An exposed phenylalanine, flanked by a tyrosine and an aspartate, marks one end of a largely β-stranded site on the target, a lipocalin-like domain-containing protein from Mesoflavibacter.

Target sequence: MYFNRLLLVLLCFTLWSCSNDDDNTTTDNNILIGKWLRSDYDNTYEHSIHFEDNDFGYTADKHTTAEGIVSTAISFDWSVSNNKITLVFDSHTIISNYSFTENGNLIINDLSTLEFIKQ

Starting antibody Fv: VH: QVQLVQSGAEVKKPGASVKVSCKASGYNINFYNINWVRQATGQGLEWMGWMNPRVGITGYAQKFQGRVTMTRNTSISTAYMELSSLRSEDTAVYYCARDTAGGLGSYDHAMGVWGQGTTVTVSS VL: QSVLTQPPSVSAAPGQKVTISCSGSSSNIGLYGVYWYQQLPGTAPKLLIYSNNERPSGIPDRFSGSKSGTSATLGITGLQTGDEADYYCGTSDVSGSSSAVFGGGTKLTVL

Antibody residues carry the prefix H: (heavy chain) or L: (light chain), target residues carry none, and numbering is sequential along each chain. All structures and binding outcomes here come from computation, and none has been measured.

## Variant 1: H:54 and L:32

The changes are R to Q at position H:54 and Y to T at L:32. The arginine lies against F56 and forms a salt bridge with D77, while the tyrosine touches and hydrogen-bonds to H63. The pair is predicted to be severely damaging. No reliable complex emerges, perhaps because both ends of the interface lose support.

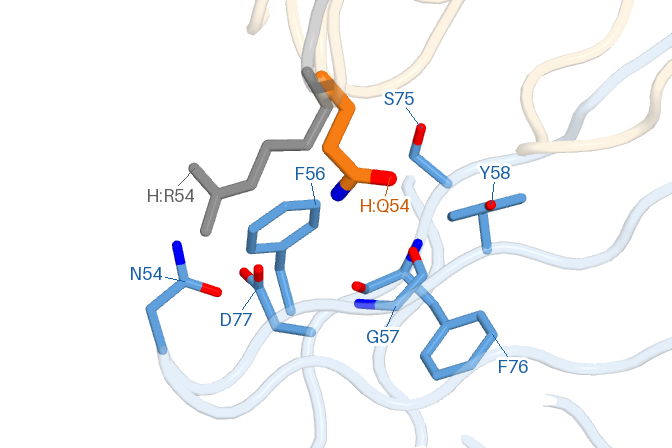
R to Q at H:54 is overlaid on the earlier pose near F56 and D77, with the old side chain gray, the new one orange and target residues blue. Here and below, any dashes link polar atoms that lie close in one sampled model; the discussion ignores those that don't recur across predictions.

## Variant 2: H:33 and L:93

N to I at position H:33 accompanies D to L at L:93. The asparagine hydrogen-bonds to T72 and the A73 backbone, whereas the aspartate only grazes V70. The calculation strongly disfavors the variant and cannot place it reliably. Isoleucine's inability to make those bonds is a plausible cause.

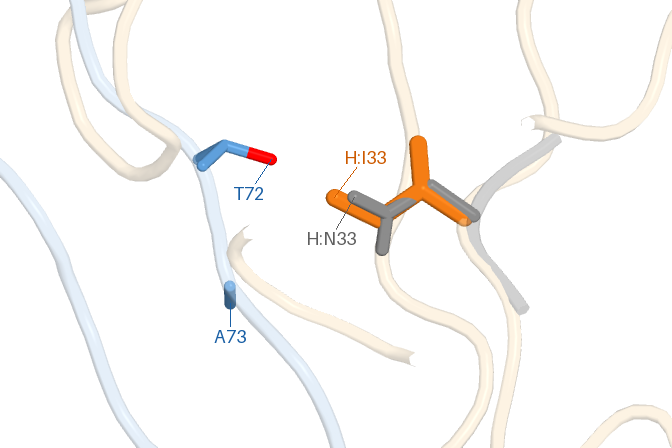
N to I at H:33 is overlaid on the earlier pose beside T72 and A73.

## Variant 3: H:54 and H:102

R to F at position H:54 replaces the partner of F56 and D77, and G to T at H:102 replaces a glycine that brushes the target's H92. This is expected to hurt greatly, and the binding geometry becomes uncertain. A ring may be a poor substitute for arginine, or threonine may strain the loop.

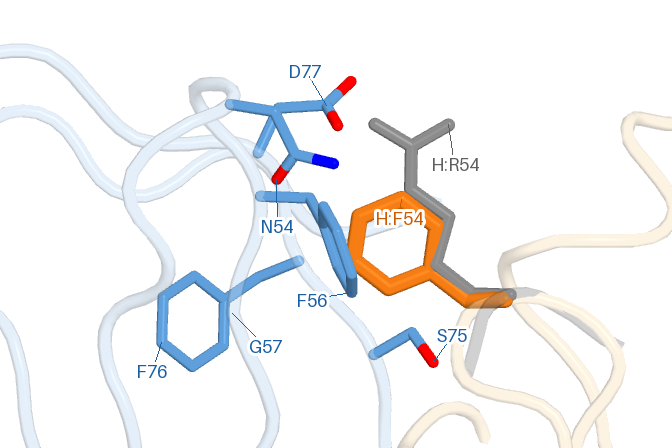
R to F at H:54 is overlaid on the earlier pose near F56 and D77.

## Variant 4: L:97 and L:99

S to Y at position L:97 and S to I at L:99 replace serines that hydrogen-bond to the backbone of I69 and S71, respectively. Together they are predicted to impair binding severely, leaving no dependable model. Bulky groups probably fit poorly so close to the target's backbone.

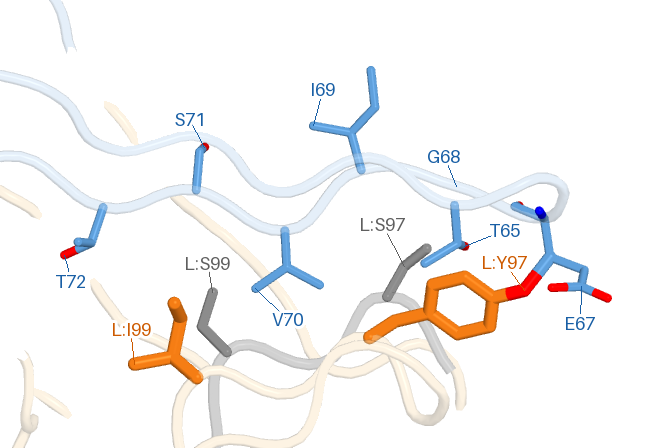
S to Y at L:97 and S to I at L:99 appear with I69, V70 and S71.

## Variant 5: H:107 and L:32

Y to P at position H:107 removes a ring touching Y45, D61, H63 and T72, while Y to F at L:32 alters the residue hydrogen-bonded to H63. The pair is predicted to be tolerated, without gain, and is not kept.

Phenylalanine still rests against H63, but proline finds no lasting partner. H:G105 loses its bond to D61 and L:S95 leaves E67, while L:V94 gains T64. Neither the H:107 ring nor the L:32 hydroxyl seems essential.

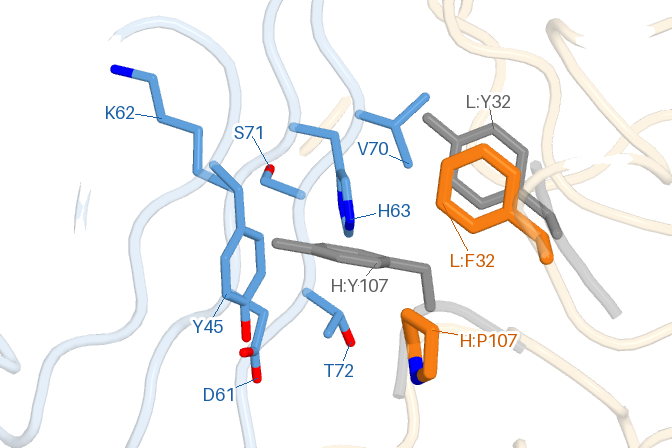
Y to P at H:107 and Y to F at L:32 appear with Y45, D61, H63 and T72.

## Variant 6: L:32 and L:97

Y to L at position L:32 and S to N at L:97 alter the partners of H63 and the I69 backbone. The variant is heavily disfavored by the calculation.

Leucine still touches H63, and asparagine keeps the backbone bond while reaching G68. Elsewhere, contacts with Y45, D61 and I69 are lost as others form with T64 and I94. Since phenylalanine is tolerated at L:32, H63 may prefer an aromatic neighbor, though neither change is tested alone.

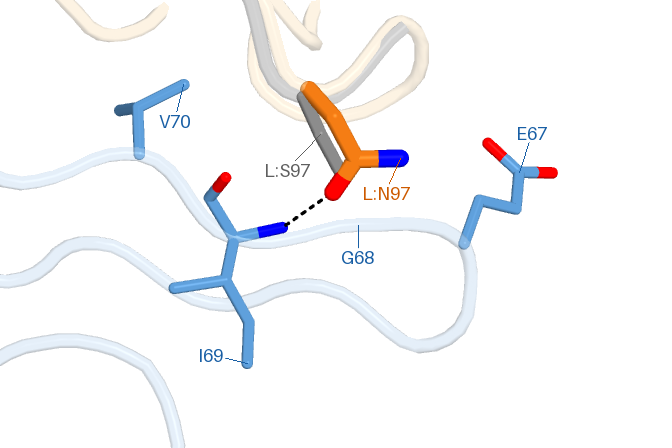
S to N at L:97 is shown beside G68 and I69.

## Variant 7: H:105 and L:31

G to F at position H:105 comes with L to Y at L:31. The glycine's backbone hydrogen-bonds to D61, and the leucine has no regular partner. The pair is predicted to be advantageous and replaces the starting antibody as the best design so far.

L:Y31 now meets H63 and L:Y32 reaches V70, although H:F105 makes no persistent contact and H:L104 leaves T59. Extra aromatic packing around H63 may outweigh the lost bond, but the two changes cannot be separated.

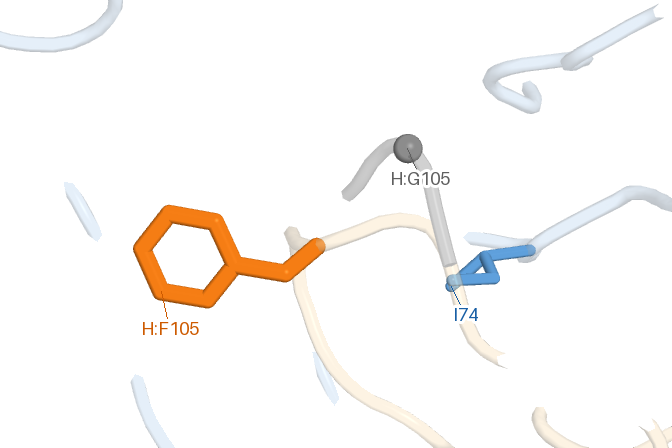
G to F at H:105 appears near I74, with the old binder overlaid on the new pose.

## Variant 8: H:55 and H:100

V to G at position H:55 deletes a side chain lying against F56 and Y58, and T to V at H:100 alters one with no consistent target contact. A large loss of binding is predicted, with no trustworthy pose. Uncovering the two rings is a likely cost, though the threonine could also support its own loop.

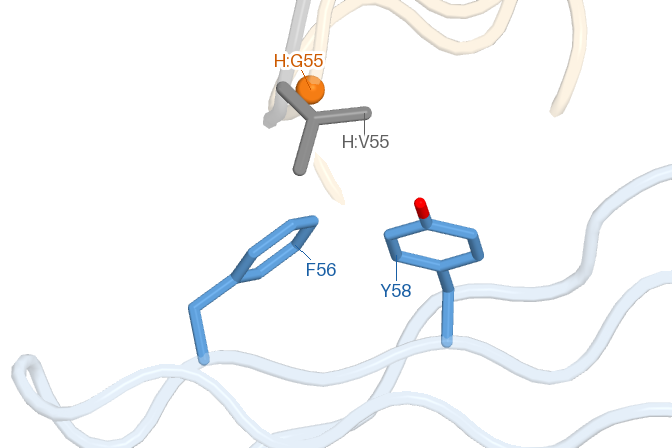
V to G at H:55 is shown with F56 and Y58.

## Variant 9: H:32 and H:104

Y to H at position H:32 is paired with L to I at H:104. The tyrosine touches and hydrogen-bonds to D90, and the leucine contacts F89, I94 and L111. The calculation is indifferent, so neither is kept. Histidine preserves both interactions with D90 and isoleucine loses only I94, suggesting that similar chemistry suffices here.

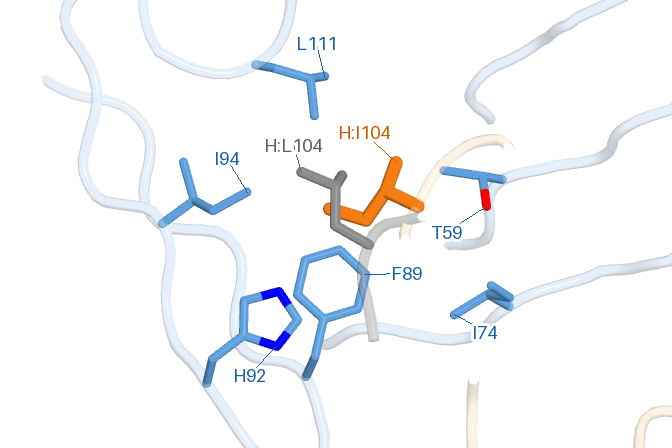
L to I at H:104 is shown among F89, I94 and L111.

## Variant 10: H:54 and L:97

R to K at position H:54 joins S to T at L:97. In the best design so far, the arginine rests on F56 and the serine bonds to the I69 backbone. These conservative changes are expected to hurt badly, and no convincing complex results. Lysine lacks arginine's flat guanidinium group and threonine adds a branch near the backbone, so shape may matter at either position.

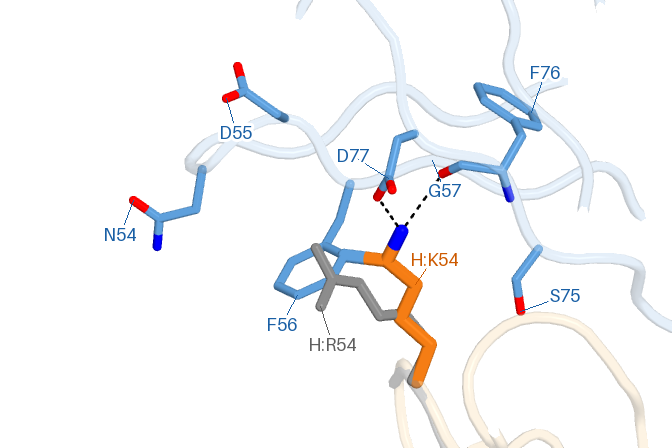
R to K at H:54 appears with F56 and D77.

## Variant 11: L:31 and L:92

Y to S at position L:31 removes a ring from H63, and S to F at L:92 enlarges a residue that skims V70. The combination is predicted to be very damaging, and its contacts cannot be assigned. Lost aromatic packing, crowding near V70, or both could be responsible.

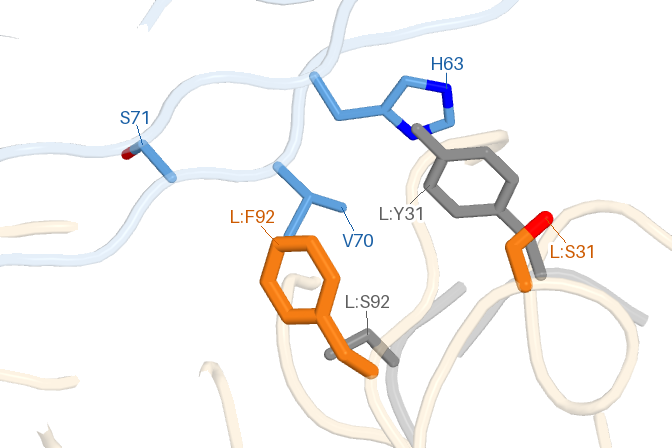
Y to S at L:31 and S to F at L:92 are overlaid on the earlier pose near H63 and V70.

## Variant 12: H:107 and L:33

Y to P at position H:107 returns, now with G to D at L:33. Neither old residue has a stable target contact in the best design so far. The changes are predicted to improve binding, and both are carried forward.

Proline only brushes D61 and T72, and aspartate has no steady partner. However, H:F105 now reaches T59 and L111, and H:L104 meets I74. The benefit may be indirect, with the third heavy-chain loop settling so that its hydrophobic residues fit better.

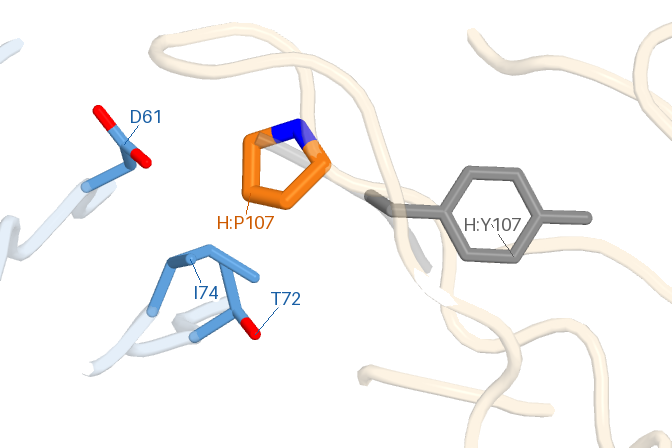
Y to P at H:107 is shown with D61, T72 and I74.

## Variant 13: L:94 and L:98

V to I at position L:94 accompanies S to R at L:98. The valine contacts H63, T65, I69 and V70, while the serine grazes the last two. The calculation favors the pair, making this the best design so far.

Isoleucine adds G68, and arginine remains peripheral. H:F105 gains R38, while H:L104 leaves L111 and L:Y32 stops packing against H63. Fuller coverage of the strand may help, but these mixed shifts do not clearly explain the gain.

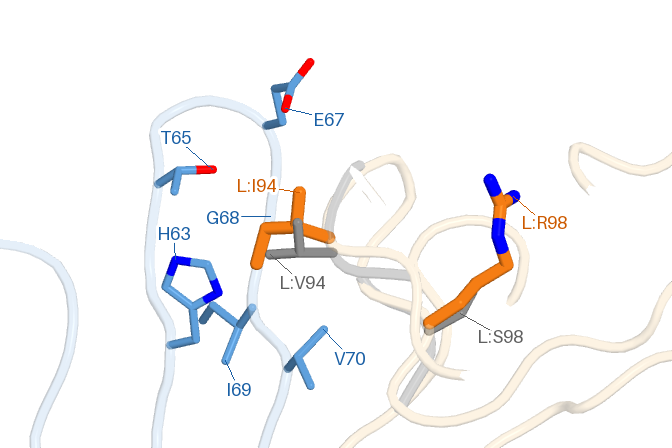
V to I at L:94 and S to R at L:98 appear with H63, T65, G68, I69 and V70.

## Variant 14: H:50 and L:97

W to R at position H:50 is combined with S to T at L:97. The tryptophan spans S71, T72 and A73 and bonds to the S71 backbone, while the serine touches I69 and bonds to its backbone. The variant is predicted to impair binding greatly and has no reliable pose. Arginine probably cannot replace the broad indole ring, and threonine, also present in variant 10, is again suspect.

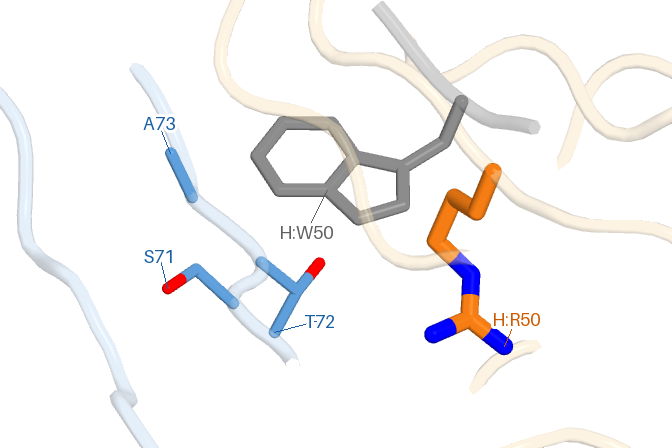
W to R at H:50 is shown beside S71, T72 and A73.

## Variant 15: L:94 and L:97

I to V at position L:94 trims the residue covering H63, T65 and G68 through V70, and S to N at L:97 replaces the serine at I69. The pair is predicted to be tolerated, but brings no advantage and is not adopted.

Valine loses H63 as L:Y32 regains its packing there, asparagine keeps only the backbone bond, and H:F105 leaves R38. This suggests that isoleucine alone does not explain variant 13, and that leucine is the likelier problem in variant 6.

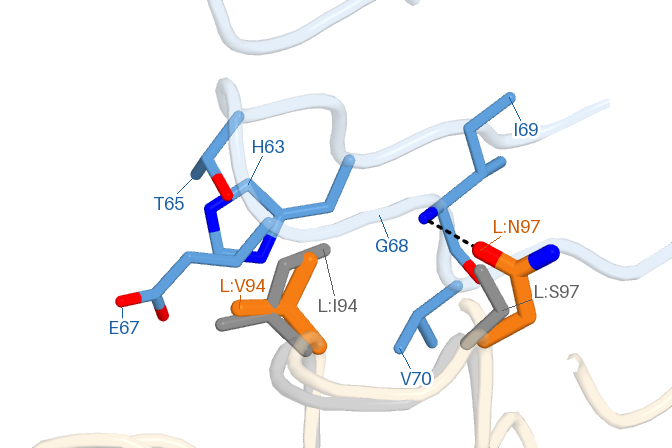
I to V at L:94 and S to N at L:97 appear with H63, G68 and I69.

## Variant 16: L:93 and L:99

D to F at position L:93 and S to Y at L:99 replace a glancing contact with V70 and a hydrogen bond to the S71 backbone. The calculation strongly disfavors them and yields no credible complex. As in variant 4, large side chains may keep this loop from approaching the strand.

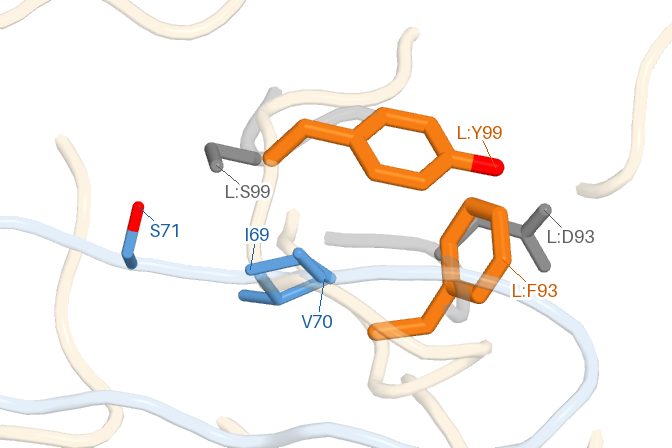
D to F at L:93 and S to Y at L:99 are overlaid on the earlier pose near V70 and S71.

## Variant 17: H:30 and H:31

N to S at position H:30 comes with F to L at H:31. The asparagine bonds to S75 through its own backbone, and the phenylalanine nestles against F76, F89 and D90. The pair is expected to hurt severely, leaving the pose unresolved. Because serine could keep a backbone bond, the missing ring is the more probable cause.

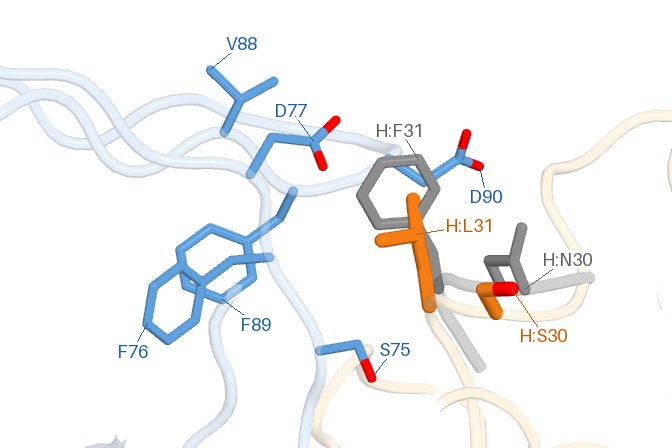
N to S at H:30 and F to L at H:31 are overlaid on the earlier pose near S75, F76 and F89.

## The resulting design

Variant 13 is the best overall and is predicted to bind far better than the starting antibody. It carries H:F105, H:P107, L:Y31, L:D33, L:I94 and L:R98.

Final sequence: VH: QVQLVQSGAEVKKPGASVKVSCKASGYNINFYNINWVRQATGQGLEWMGWMNPRVGITGYAQKFQGRVTMTRNTSISTAYMELSSLRSEDTAVYYCARDTAGGLFSPDHAMGVWGQGTTVTVSS VL: QSVLTQPPSVSAAPGQKVTISCSGSSSNIGYYDVYWYQQLPGTAPKLLIYSNNERPSGIPDRFSGSKSGTSATLGITGLQTGDEADYYCGTSDISGSRSAVFGGGTKLTVL

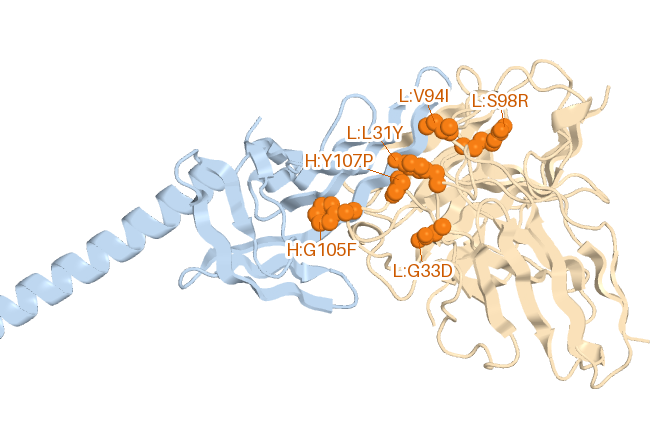
The final complex shows the target in pale blue, the binder in pale orange and the changed side chains as orange spheres.

The predictions favor a binder that follows the strand from I69 to S75 with hydrogen bonds, many to the target's backbone. These come from small polar residues at L:97, L:99, H:33 and H:52, together with H:W50 and H:H109.

Around that strand, they favor aromatics at L:31 and L:32 beside H63, a branched aliphatic residue at L:94 over I69 and V70, and H:F31 against F76 and F89. H:R54 and H:V55 cover F56, and tyrosine or histidine at H:32 serves D90. Hydrophobic residues suit H:104 and H:105, with H:F105 finally modelled against R38, H47, T59, L111 and F116.

Because every change is tested in a pair, single-position preferences remain inferences. Within that limit, the predictions argue against replacing H:R54 or H:N33, removing the side chain at H:55, stripping the rings from H:31, H:50, L:31 or L:32, placing threonine or tyrosine at L:97, and adding hydrophobic bulk at L:92, L:93 or L:99.